# Minibinder mutations against ictacalcin

The target was ictacalcin, from teleost fish.

Target sequence: MSNLQNGMSLLIAAFHKYSGKEGDSKTLTKGELTELLNNELGDIFGKASDKQALDKIFKGLDADKSGTVDFQEYVTFVACIMMLCNESLSK

Starting minibinder: SPENKMVRYVLTAFAKGLLKMARNNGDKENEAKLEAIIEELEENPDMTEDELEDIFERLYDIGKDILKKL

All structures and binding outcomes here were computed, and none was measured.

## The binder's first helix

Trial 1 applied Val10Leu/Leu18Arg to the starting sequence, the initial working design, and gave a poorer predicted binder. In the first helix, it enlarged one hydrophobic side chain and replaced another with a positive charge. Neither design could be placed reliably on the target, so no contacts explained the decline.

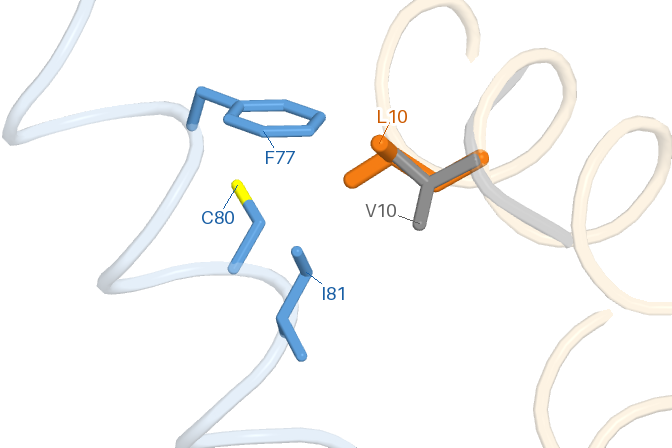
Val10Leu near target Phe77, Cys80 and Ile81, with the old binder laid onto the new pose (old side chain gray, new one orange, target residues blue). In every panel, a dashed line is a polar contact in that particular model; the description keeps to bonds found in a majority of the models.

Trial 2, Glu3Ser/Lys16Asn, left predicted binding about the same. Two charged residues in the first helix became smaller and neutral, but the binder's position remained uncertain, and neither mutation was kept.

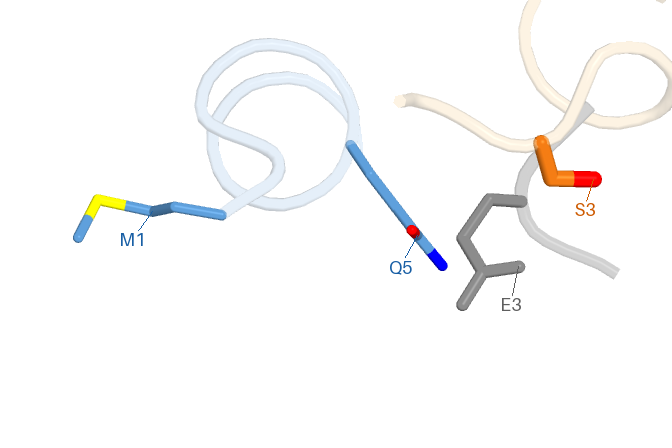
Glu3Ser beside target Met1 and Gln5.

With Val10Trp/Gly17Thr, the design in trial 3 was predicted to bind worse. Both mutations added bulk, an indole ring at one site and a branched side chain at the other. Without a dependable pose, there was no telling whether either crowded the target.

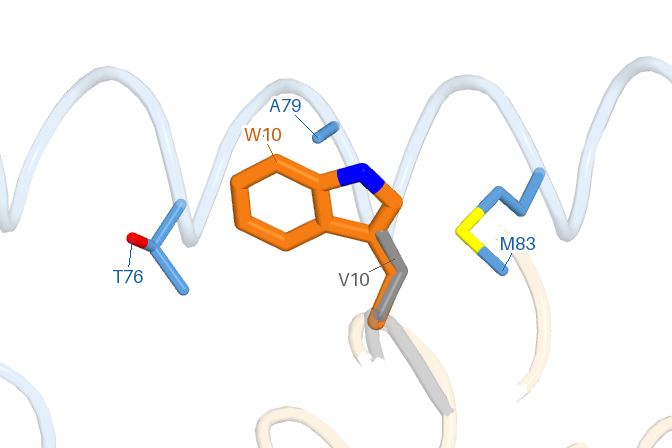
Val10Trp near target Thr76, Ala79 and Met83, with the old binder superimposed on the new pose.

## The end of the binder's third helix

Lys64Trp/Leu67Ile, in trial 4, made little difference to predicted binding. Unlike the working design, this variant had interpretable contacts: binder Trp64 lay against target Met83, Leu84 and Glu87, and binder Ile67 met target Cys80. Reaching this largely hydrophobic patch brought no clear advantage, and the pair was dropped.

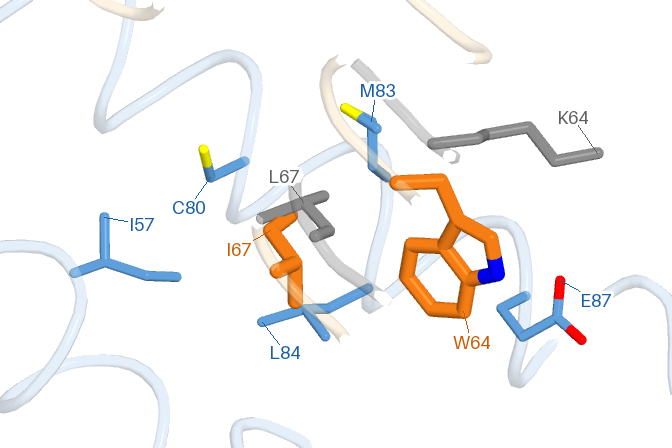
Lys64Trp/Leu67Ile with target Ile57, Cys80, Met83, Leu84 and Glu87.

## Along the face of the first helix

Trial 5 introduced Val10Arg/Ala13His and produced a poorer predicted binder. Two small nonpolar side chains became larger and polar. That may have spoiled a hydrophobic face, but the complex was too uncertain to show it.

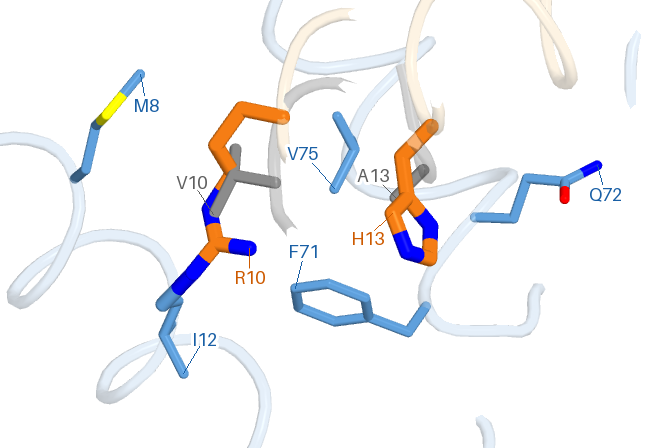
Val10Arg/Ala13His with target Met8, Ile12, Phe71, Gln72 and Val75.

In trial 6, Asn4Ala/Met6Gly was predicted to bind about as well as the working design and was not adopted. Alanine generally favors a helix and glycine loosens one, but no trustworthy contacts were available to interpret the result.

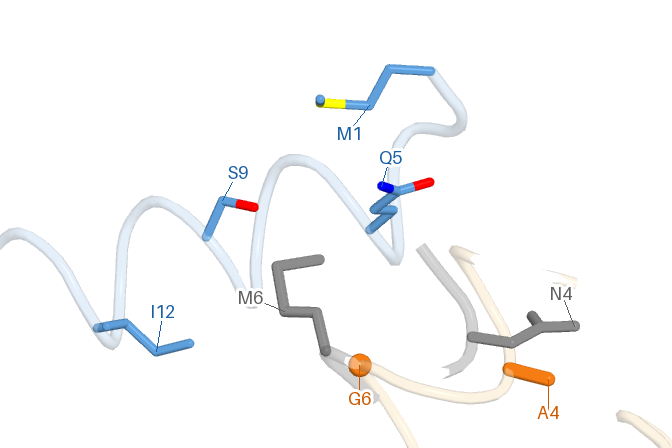
Asn4Ala/Met6Gly near target Met1, Gln5, Ser9 and Ile12.

Predicted binding was worse with Phe14Leu/Gly17Asn in trial 7. An aromatic ring gave way to a smaller aliphatic group, and a polar amide appeared about a turn away. The binding mode stayed unresolved, and the two effects could not be separated.

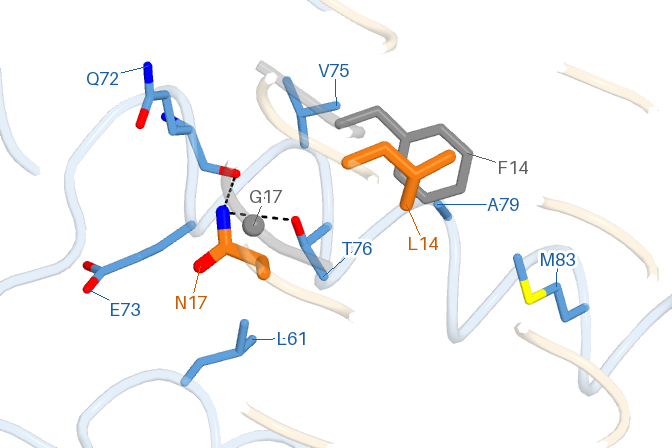
Phe14Leu/Gly17Asn among target Leu61, Gln72, Glu73, Val75, Thr76, Ala79 and Met83.

Trial 8, Glu3Pro/Ala13Glu, gave a far better predicted binder and became the working design. The previously unplaced binder now had a defined pose, with its Pro3 against target Gln5 and its Glu13 against target Phe71 and Gln72. Proline is well tolerated at the start of a helix, and glutamate reaches farther than alanine, offering a carbon stem for packing and a polar tip. Either mutation, or both, could have settled the helix onto the target.

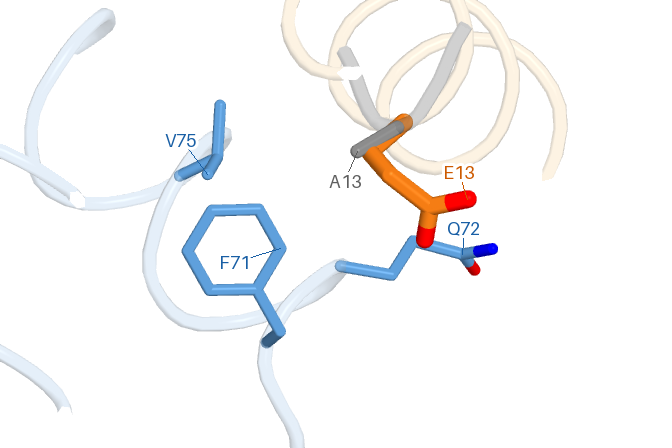
Ala13Glu beside target Phe71, Gln72 and Val75.

## The target's terminal helices and the region around its Glu73

Val7Ala/Lys64Pro made a far poorer predicted binder in trial 9. Binder Val7 had nestled against target Leu4, Gln5 and Met8, whereas alanine only grazed Met8. Nearby, binder Met6 lost target Gln5, and binder Val10 lost target Phe71 and Val75. Binder position 64 exchanged target Glu87 for Met83. The losses along the first helix suggested that valine's bulk had helped seat it, although the proline could also have contributed.

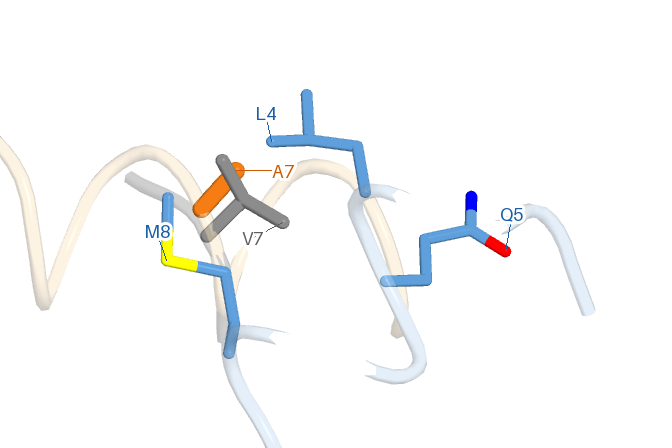
Val7Ala with target Leu4, Gln5 and Met8.

Trial 10 combined Lys20Arg/Lys64Pro, which was predicted to bind better, and both mutations were carried forward. Like the lysine, binder Arg20 made a hydrogen bond to the backbone of target Leu61 and a salt bridge with target Glu73. It gave up packing against Leu61 but added a hydrogen bond to target Gln72. Binder Pro64 again met target Met83 in place of Glu87, and binder Phe56 gained contact with target Leu4. Neither mutation could be credited alone, but tolerance of Pro64 here pointed to Val7Ala as the likelier problem in trial 9.

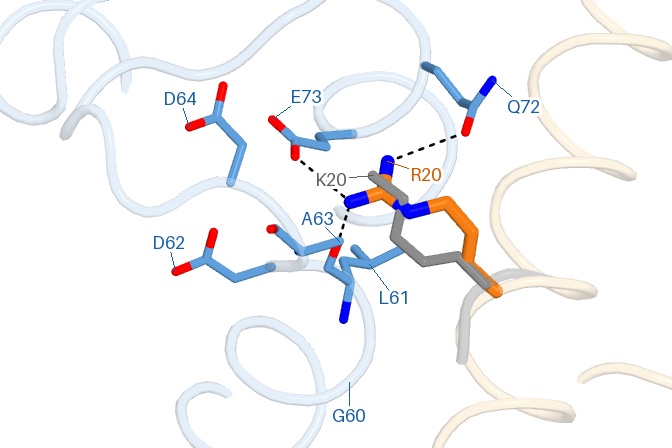
Lys20Arg near target Gly60 to Asp64, Gln72 and Glu73.

## The binder's third helix and tail

In trial 11, Gly63Arg/Leu70Gln was predicted to bind far worse. Binder Gly63 had only brushed target Met83, while binder Leu70, in the tail, had rested on target Lys56 and Ile57. The variant had no reliable placement. A bulky charge may have fitted badly beside the methionine, or glutamine may have weakened the tail's hydrophobic contact.

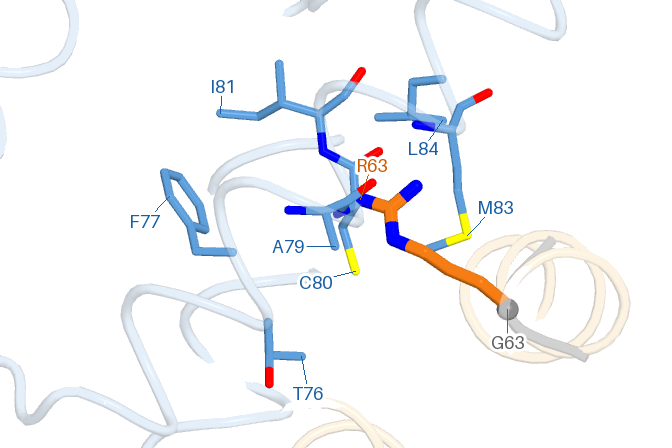
Gly63Arg near target Ala79, Cys80, Met83 and Leu84, with the variant laid onto the earlier design's pose.

## The binder's first helix and the start of its third

Trial 12, Glu13Pro/Leu52His, yielded a much poorer predicted binder. In the working design, Glu13 lay against target Phe71 and Gln72 and hydrogen-bonded to the latter, while binder Leu52 hardly reached target Leu4. The variant's pose was uncertain. Proline cannot make that side-chain bond and tends to kink the middle of a helix, making it the likelier cause, though histidine might also have disturbed the fold.

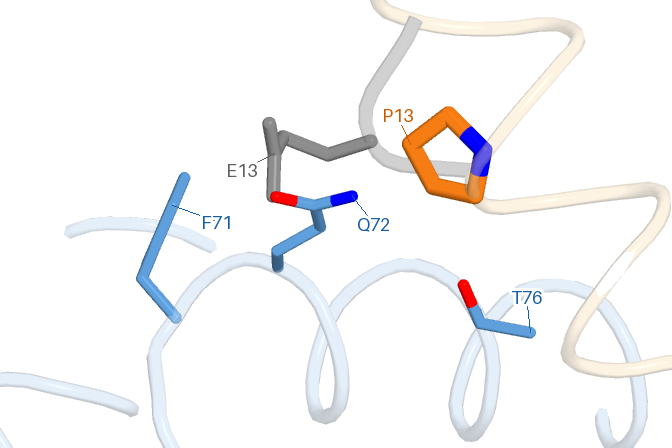
Glu13Pro with target Phe71, Gln72 and Thr76.

Predicted binding was far worse after Val10Leu/Glu49Ala in trial 13. Binder Val10 had sat among target Met8, Ile12, Phe71 and Val75, and binder Glu49 had hydrogen-bonded to target Ser2. No dependable complex remained. Leucine, tryptophan and arginine at position 10 had now all accompanied declines, suggesting a pocket sized for valine. Each had come with another mutation, however, and here removing the Ser2 bond could also have mattered.

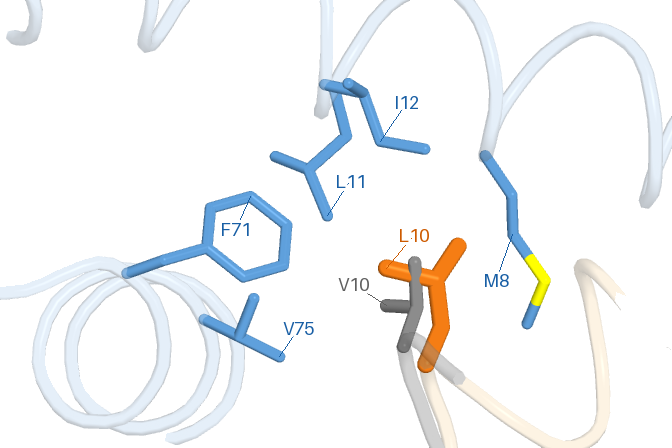
Val10Leu amid target Met8, Leu11, Ile12, Phe71 and Val75.

## The target surface around Met8 and Thr76

Trial 14 brought in Leu11Met/Phe14Trp, and the design was predicted to bind much worse. Binder Leu11 had touched target Met8, and binder Phe14 had covered target Val75, Thr76, Ala79 and Met83. Tryptophan may have been too large for that surface, but the variant could not be positioned well enough to check.

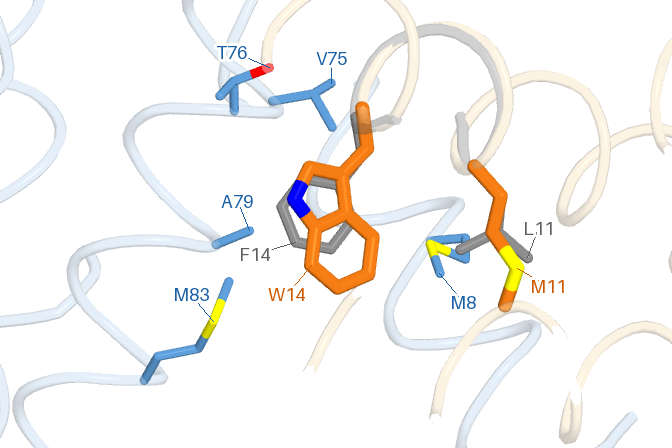
Leu11Met/Phe14Trp with target Met8, Val75, Thr76, Ala79 and Met83.

Val7Leu/Phe14Trp, in trial 15, was also a far poorer predicted binder. Binder Trp14 reached the same target residues as phenylalanine had, while binder Leu7 kept target Leu4 and Met8 but lost Gln5. Binder Leu11 also lost target Met8, and binder Pro3 picked up target Met1. The larger side chains may have nudged the helix out of place, although these modest changes did not fully explain so large a decline.

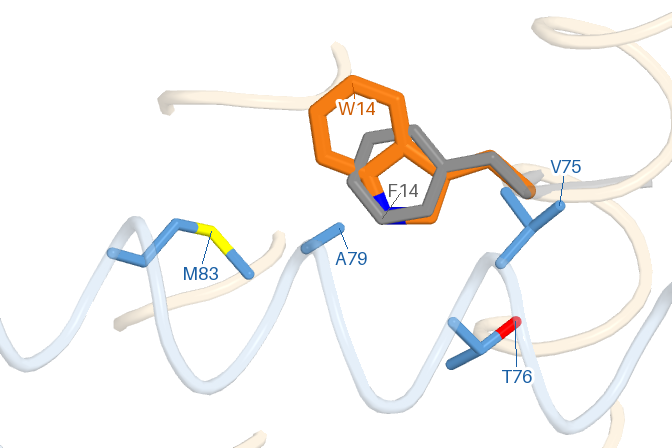
Phe14Trp beside target Val75, Thr76, Ala79 and Met83.

Trial 16, Phe14Leu/Arg20Lys, gave a better predicted binder and was kept. Binder Leu14 held target Val75, Thr76 and Ala79 while releasing Met83, and binder Leu18 gained contact with target Thr76. The binder's restored Lys20 lacked arginine's bond to target Gln72, but it kept the Leu61 backbone bond and Glu73 salt bridge, and it lay against target Leu61 and Asp62. The smaller leucine may have let the helix sit closer, though its effect was not isolated. Phe14Leu had accompanied a decline in trial 7, alongside Gly17Asn in the starting design, so any benefit probably depended on context.

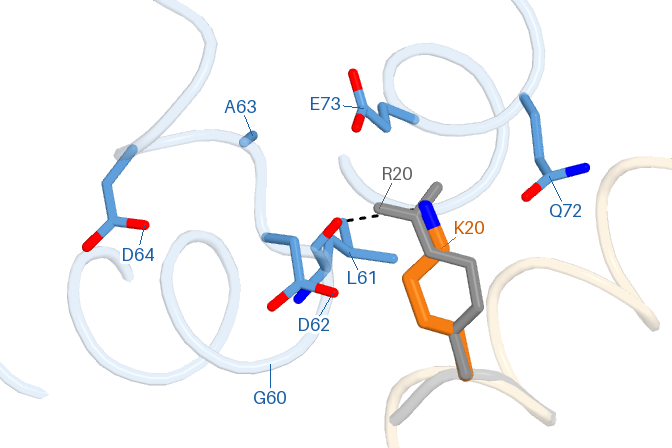
Arg20Lys near target Gly60 to Asp64, Gln72 and Glu73.

## The whole interface

The best design came from trial 16. It carried Glu3Pro/Ala13Glu/Phe14Leu/Lys64Pro, had a confidently modelled interface, and was predicted to bind far better than the start.

Final sequence: SPPNKMVRYVLTELAKGLLKMARNNGDKENEAKLEAIIEELEENPDMTEDELEDIFERLYDIGPDILKKL

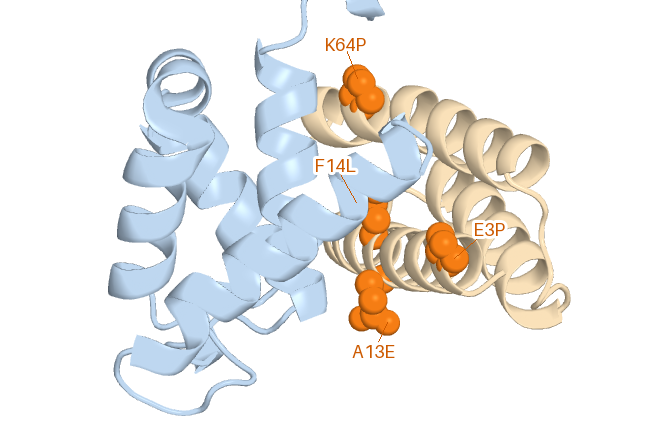
The whole complex, with the target pale blue, the binder pale orange and the side chains that differ from the start as orange spheres.

The predictions favored a first helix with modestly sized aliphatic side chains: Val7 against target Leu4 and Met8, Val10 among target Met8, Ile12, Phe71 and Val75, and Leu14 over target Val75, Thr76 and Ala79. Binder Met21, Phe56, Tyr60, Pro64, Leu67 and Leu70 extended this nonpolar contact to target residues including Leu4, Ile57, Cys80 and Met83.

Around that core, they favored polar side chains with specific partners: Glu13 for target Gln72, a positive residue at 20 for target Glu73 and the Leu61 backbone, and Asn4, Asn24 and Glu49 for target Gln5, Asp62 and Ser2, respectively. The largest predicted gain came with binder Pro3 and Glu13 together.

Since every mutation came paired, the cautions remained inferences. The predictions disfavored binders that resized Val7, enlarged Val10, placed tryptophan at 14 or proline at 13, or combined arginine at 63 with glutamine at 70.